# Design review: a helical minibinder against SecB

A proline sits in a short break between two stretches of strand on the target, the preprotein translocase subunit SecB from Verrucomicrobiaceae. Around it lies a sheet surface of mixed hydrophobic and charged side chains, which a 68-residue minibinder approaches with two helices. The structures and every effect on binding described here come from computer prediction, with nothing measured.

Target sequence, possibly a single domain of the protein: MNLSPLQLIRYLVPEISCVANEHYDVERSSDLNDNTFKVESQIYPLESKEPKKYTAWSVELDLCQLPDESANIPYQFKVKIVGLFRCSKKKADLTPEVFVRTNGSSILYGIARETLRSITSVGPWGDMLLPTISFYKEPAADKPLIPKKSRERKEKK

Starting binder: GDEDDDESEEEELDSMFKQIARKHLNEFLARYRANGGRFDAKNISLEQAVLLEFTSILGEDPEEVLAQ

The two are predicted to dock like this:
Amino acid sequence: MNLSPLQLIRYLVPEISCVANEHYDVERSSDLNDNTFKVESQIYPLESKEPKKYTAWSVELDLCQLPDESANIPYQFKVKIVGLFRCSKKKADLTPEVFVRTNGSSILYGIARETLRSITSVGPWGDMLLPTISFYKEPAADKPLIPKKSRERKEKK
Amino acid sequence: GDEDDDESEEEELDSMFKQIARKHLNEFLARYRANGGRFDAKNISLEQAVLLEFTSILGEDPEEVLAQ
């Protein structure tokens, strides 16, 4: 077993709410809508007494699904998760900030997915499992459109 | 050697986490009080569970925290 250089030390859930959509139609599919389903992540460095050995980070993840009649969503929700991460400095080919932003956010998102699934498992429409999301971002100077996804969908019209 | 470093690191990380928890508790209390929230030991809502988690982390009494 090889431990990751990025370790989640502890986390907490400062905000959580989940409400079933009374108008949910079980015979219709649900679609995520970027206007009403929002995912935001921020990272904050913390001062370590031994910065040559490790860095410490607070990662904050905010998830929100507003009511959306057109998307036929089963639940509205809001979740905030905050994690304390430790990143080892022994990985010479990785910048800690990029590694923490990408992997730290993904780890907390997985926690949020299971938290909501568990809460909704006793709800009127059953458990809801959010899709996986990539938190990897290419450098801003190389921020092209995501060509494969765009080409597959839009070119068929 | 390295064991002593590990113990100091654990104390530092615990202190960092309590600072994070304090910041977010203060933000939570602002929302909770604004929405008319109160502590009721007989009925635990999701928001009361959040308050209890914060006060457990910080070693504080939830009723005293809300009264501030």

Each step changes the baseline, meaning the best design so far, and is compared with it. All changes are in the binder.

## Helix 1 across the sheet

Step 1 changes E to K at position 9 and F to L at position 17. Binder E9 rests against target Y54 and forms a salt bridge with R86, while binder F17 lies on target R10, Y11, L12 and L84. The call is that predicted binding is far down, and no reliable complex emerges. Lysine would put a positive charge beside an arginine, and leucine would cover less surface than the ring, so either could be responsible.

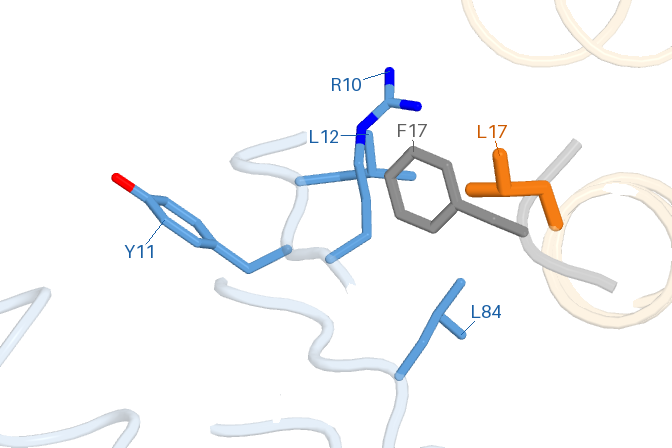
F to L at position 17 beside target R10, Y11, L12 and L84, with the old side chain gray, the new one orange and target residues blue. Dashes in these pictures mark polar contacts in a single prediction; the discussion ignores those that don't recur across predictions.

Step 2 changes only F to E at position 17, replacing the ring that covers target L12 and L84. This is predicted to be strongly affinity-reducing, and the binder has no dependable placement. A carboxylate is probably too costly to bury against leucines, even with target R10 nearby.

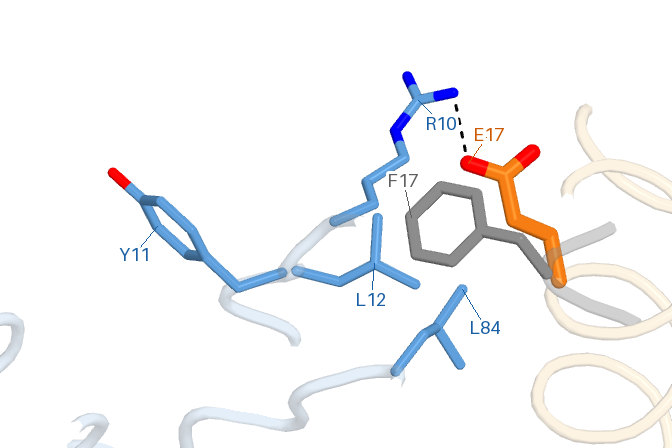
F to E at position 17, with target R10, Y11, L12 and L84.

Step 3 changes H to M at position 24 and R to E at position 31. Binder H24 sits against target P14, E60 and V82 and hydrogen bonds to E60. Binder R31 hydrogen bonds to the backbone of target P14 and pairs with E15. The two changes greatly weaken predicted binding, leaving the complex uncertain. Methionine cannot replace the histidine's hydrogen bond, and glutamate would face a like charge, though their effects cannot be separated.

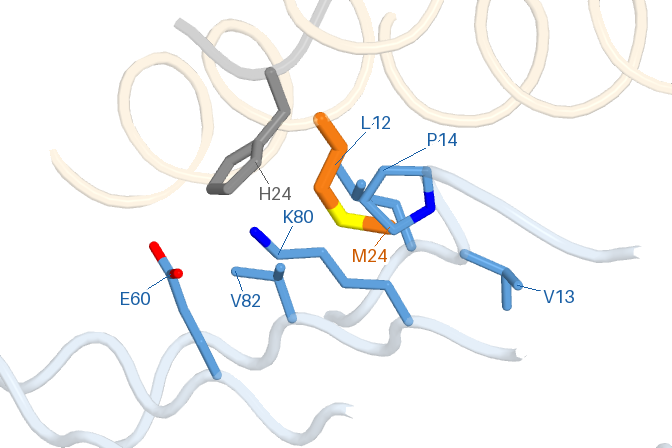
H to M at position 24, laid onto the earlier design's pose, with target P14, E60, K80 and V82.

Step 4 changes D to P at position 14 and F to I at position 17. Binder D14 only grazes target R10, next to the patch under F17. The pair is expected to make the binder far less potent at binding, and no trustworthy pose is found. Proline may disrupt helix 1, and branched isoleucine may be a poor substitute for a flat ring.

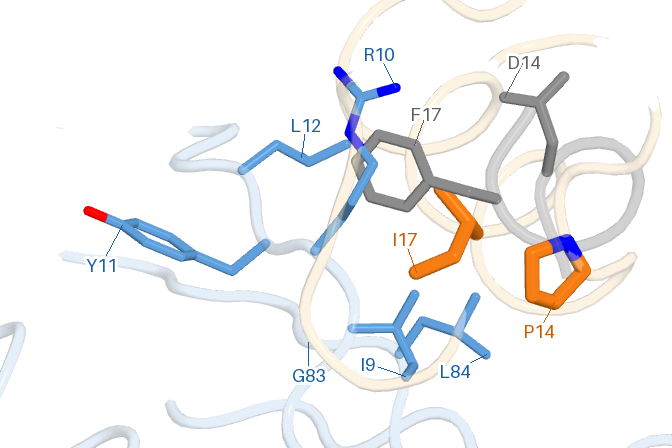
D to P at position 14 and F to I at position 17, laid onto the earlier design's pose, with target R10, Y11, L12 and L84.

Step 5 changes M to K at position 16 and F to Q at position 17. Binder M16 lies against target L46, A56 and L84, sharing that last leucine with F17. Predicted binding is much weakened relative to the baseline, with no settled arrangement of the chains. Both replacements bring polar groups to a largely hydrophobic surface, which likely makes burial unfavorable.

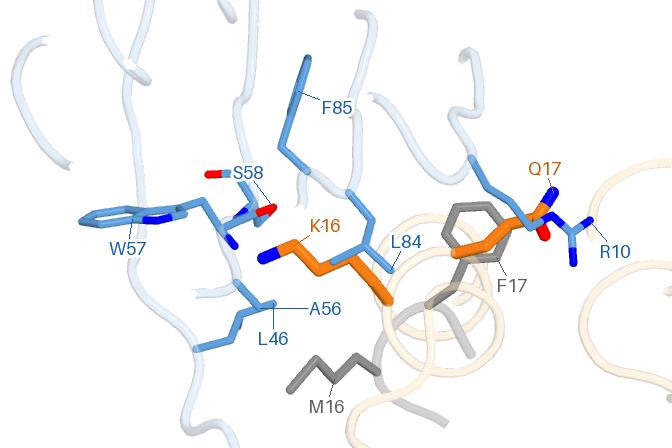
M to K at position 16 and F to Q at position 17, laid onto the earlier design's pose, with target R10, L46, A56 and L84.

## The connecting loop and the flanks of the site

Step 6 changes K to E at position 42 and L to I at position 46. Binder K42, in the loop, has no lasting contact with the target, and binder L46, in helix 2, rests on target I16. With these changes, the binder appears in the prediction to bind more tightly, and both enter the baseline. E42 likewise has no stable partner, I46 still meets target I16, and binder N43 gains a hydrogen bond to the I16 backbone. The loop may sit better along the strand, but neither change can be credited alone.

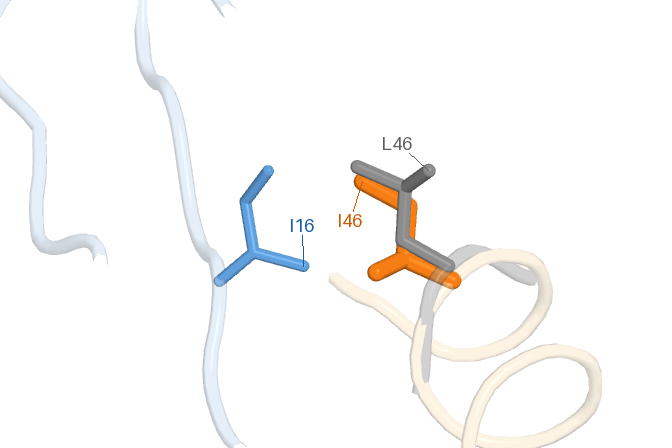
L to I at position 46, with target I16.

Step 7 changes A to R at position 21, where the alanine just brushes target L12. Here the computed call is that binding is sharply down, with no credible pose. So light a contact does not explain the loss. One possibility is that the space admits a methyl group but cannot take a long, charged side chain.

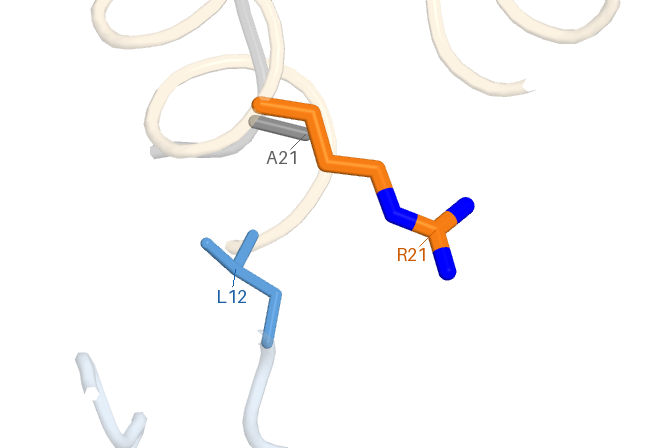
A to R at position 21, with target L12.

Step 8 changes E to Y at position 27 and I to Y at position 46. Binder E27 has a marginal contact with target K80, and binder I46 sits on target I16. The variant is classed as heavily affinity-reducing in the prediction, and its placement is unresolved. Tyrosine may be too bulky at 46, while the other change removes a negative charge near a lysine.

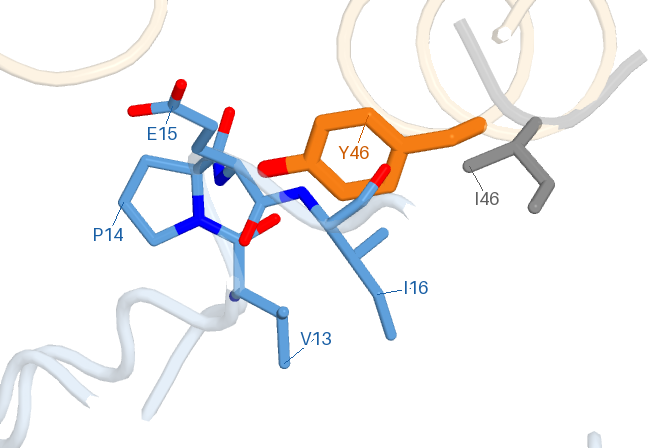
I to Y at position 46, laid onto the earlier design's pose, with target V13, P14, E15 and I16.

## The hydrophobic middle of helix 1

Step 9 changes I to V at position 20, where the isoleucine contacts target S58 and L84. This leaves predicted binding about unchanged, and the baseline keeps isoleucine. Valine makes only glancing contact with target L12, L46, S58 and V82. The position seems to tolerate a slightly smaller hydrophobic group, perhaps because its neighbors supply most of the packing.

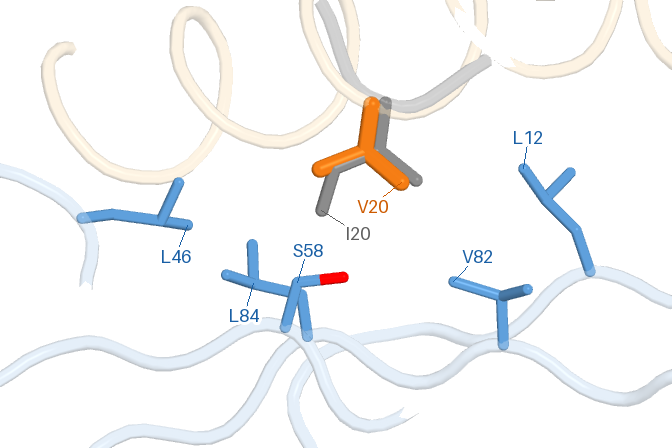
I to V at position 20, with target L12, L46, S58, V82 and L84.

Step 10 changes M to L at position 16 and F to W at position 17, the residues that cover the patch around target L84. Together they are expected to render the binder less potent at binding than the baseline. Each replacement keeps its predecessor's partners, but the pose shifts. Binder E12 gains contacts with target S48 and Y54. Binder L13 trades target L84 for R86, binder E9 loses its packing on Y54, and binder H24 leaves target P14. The new shapes probably preserve hydrophobic contact at the cost of the fit elsewhere along the helix.

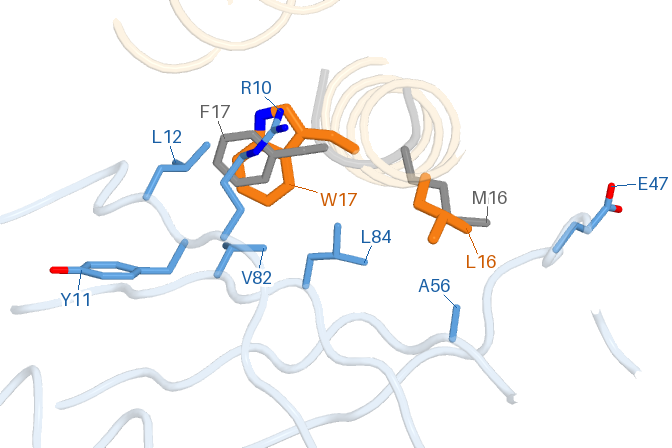
M to L at position 16 and F to W at position 17, with target R10, Y11, L12, A56 and L84.

Step 11 changes L to F at position 13 and F to V at position 17. Binder L13 lies on target I9 and L84, one helical turn from F17. The predicted binding call is much weaker than the baseline, without a convincing complex. A ring at 13 apparently does not make up for its removal at 17, and it may add crowding of its own.

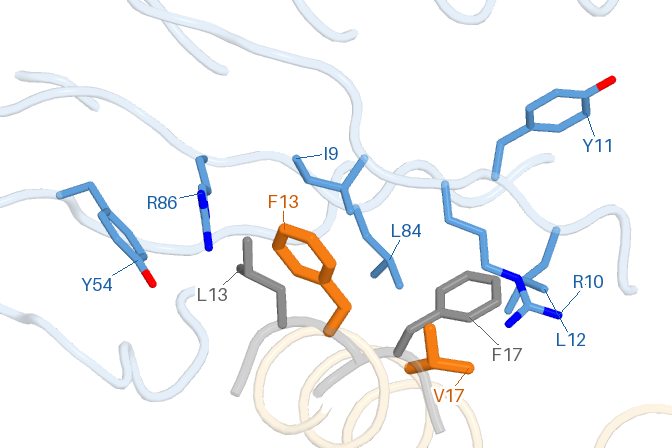
L to F at position 13 and F to V at position 17, with target I9, R10, Y11, L12 and L84.

## The strand edge around target P14

Step 12 changes N to H at position 43 and I to L at position 57. Binder N43 hydrogen bonds to the backbone of target I16, and binder I57 lightly touches target R10 and L12. With this pair, the modelled binder appears to hold the target less tightly. H43 leans on target S17 without the backbone bond, while L57 keeps the same faint contacts. The missing bond is the likelier cause, although the step does not isolate it.

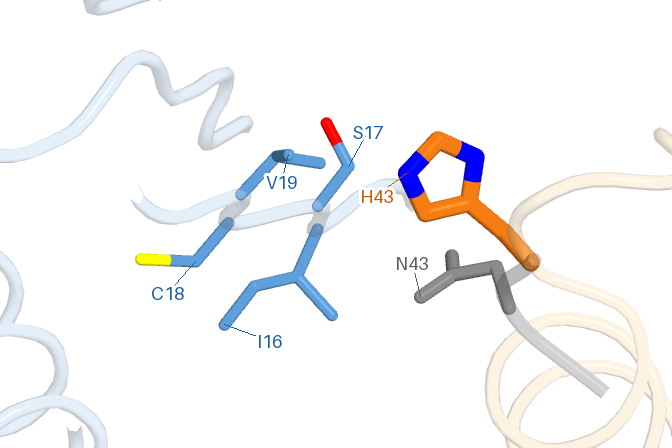
N to H at position 43, with target I16, S17, C18 and V19.

Step 13 changes R to H at position 31 and E to Y at position 53. In this baseline, binder R31 hydrogen bonds to the backbone of target P14, and binder E53 skims target Y11 and L12. The call for these changes is that predicted binding is steeply down, with no reliable pose. Histidine may be too short to reach the backbone, and tyrosine may crowd the strand.

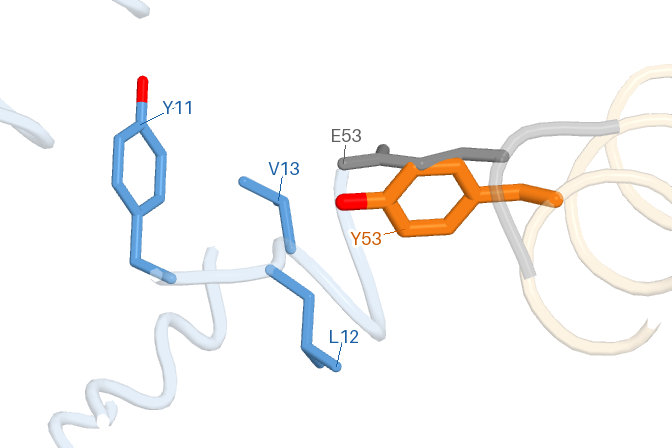
E to Y at position 53, with target Y11, L12 and V13.

Step 14 changes M to V at position 16 and I to Q at position 57. Binder M16 spans target L46, A56 and L84, while I57 sits at the fringe of target R10 and L12. The predicted classification is strongly affinity-reducing, and the docking is uncertain. Valine lacks methionine's reach and suits a helix less well, and glutamine puts a polar group near target L12. Either or both could matter.

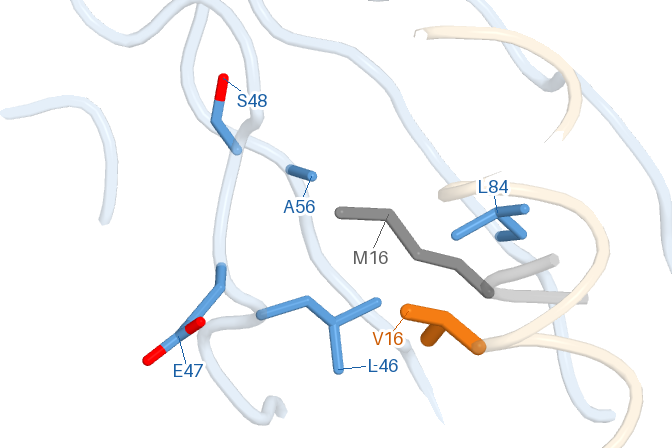
M to V at position 16, with target L46, S48, A56 and L84.

Step 15 changes only E to Q at position 53, where the glutamate makes slight contact with target Y11 and L12. This strengthens predicted binding and is carried into the baseline. Q53 settles against target L12 and V13 and hydrogen bonds to the V13 backbone. Binder R31 now packs against target E15, and binder I57 against L12, though binder F54 loses its L12 contact. The backbone bond of binder N43 moves from target I16 to C18. Glutamine has nearly the shape of glutamate, but it is neutral and can donate a hydrogen bond, which likely lets it approach the exposed backbone.

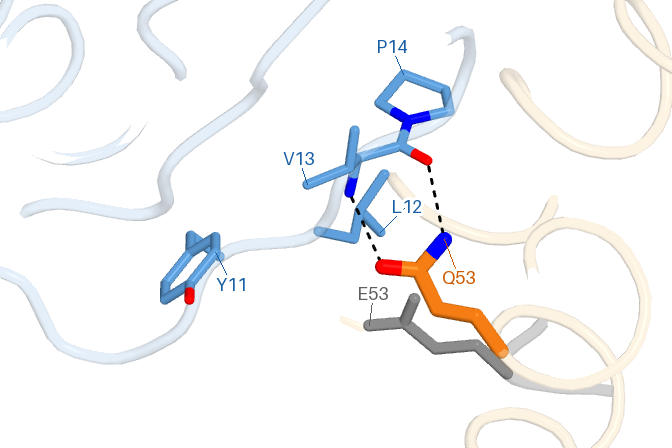
E to Q at position 53, with target Y11, L12, V13 and P14.

Step 16 changes I to L at position 46 and E to M at position 47. Binder I46 contacts target I16, and binder E47 has no consistent partner. The pair is predicted to make the binder more potent at binding, and both changes join the baseline. L46 reaches target I16, S17 and I119, and binder F54 regains target L12, while M47 makes no persistent contact. Leucine's wider reach is a plausible cause. However, the starting leucine lay only on I16, so the other accumulated changes, including M47, may contribute.

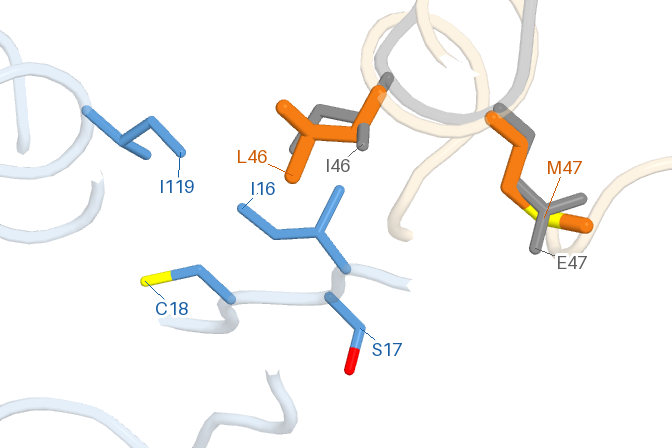
I to L at position 46 and E to M at position 47, with target I16, S17, C18 and I119.

## Contacts around target E60 and I16

Step 17 changes K to V at position 23 and H to V at position 24. Binder K23 forms a salt bridge with target E60. Binder H24 hydrogen bonds to the same glutamate and lies against target P14, K80 and V82. Computed binding is greatly weakened relative to the baseline, and no dependable complex forms. The valines would strip E60 of both partners and may also destabilize the helix.

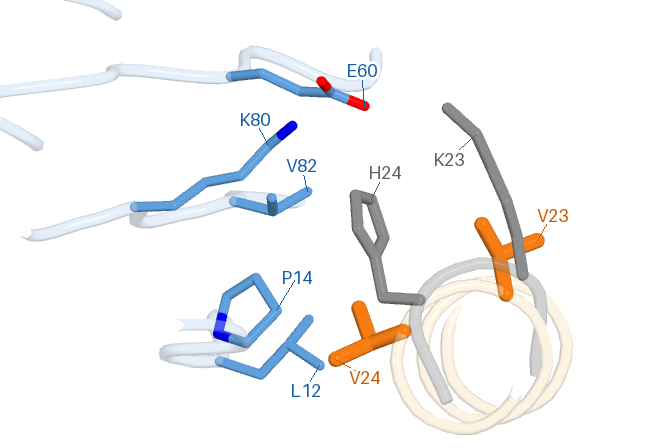
K to V at position 23 and H to V at position 24, laid onto the earlier design's pose, with target P14, E60, K80 and V82.

Step 18 changes L to S at position 46 and I to Q at position 57. Binder L46 covers target I16, S17 and I119, and binder I57 is in light contact with target R10 and L12. With these changes, the binder is predicted to bind far less tightly. S46 still touches target I16 and hydrogen bonds to its backbone, and Q57 hydrogen bonds to target R10. However, the packing on S17 and I119 is gone, binder H24 loses target K80, and binder R31 loses its packing and salt bridge with target E15. The new hydrogen bonds apparently cannot repay those losses.

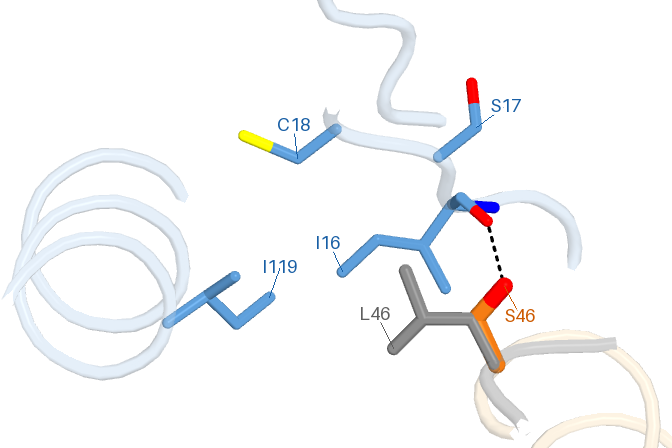
L to S at position 46, with target I16, S17, C18 and I119.

## What the target asks of a binder

The best design comes from step 16, and its predicted binding is far better than the starting binder's, with a confidently modelled interface. It carries K to E at position 42, E to M at position 47 and E to Q at position 53, while position 46 is back to leucine.

Final binder: GDEDDDESEEEELDSMFKQIARKHLNEFLARYRANGGRFDAENISLMQAVLLQFTSILGEDPEEVLAQ

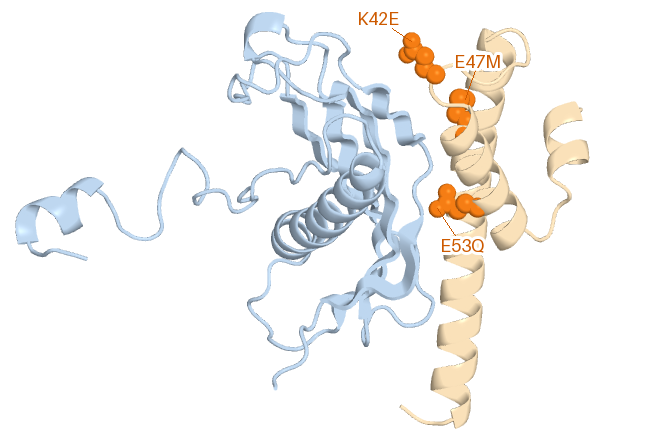
The whole final complex, with the target pale blue, the binder pale orange and the side chains that differ from the start as orange spheres.

The predictions favor a hydrophobic center on helix 1, with binder L13, M16, F17 and I20 gathered around target L84. Phenylalanine at 17 is in every favored design, although only its replacement by glutamate is tested alone. Methionine is the best-supported choice at 16, position 20 accepts isoleucine or valine, and position 21 is best kept small.

Around that center, they favor complementary polar groups: binder E9 with target R86, binder K23 and H24 with target E60, and binder R31 with target E15 and the P14 backbone. The evidence for these comes from paired changes.

Along the strand edge, they favor neutral amides that bond to the backbone, with binder Q53 at target V13 and binder N43 at target C18. Glutamine at 53 is the only gain traced to a single change. Position 46 suits leucine or isoleucine against target I16, while binder V50 and F54 cover target P14.

The predictions argue against polar groups in the hydrophobic center, proline within helix 1, reversed charges at the salt bridges, bulky additions at close contacts, and trading hydrophobic packing for extra hydrogen bonds.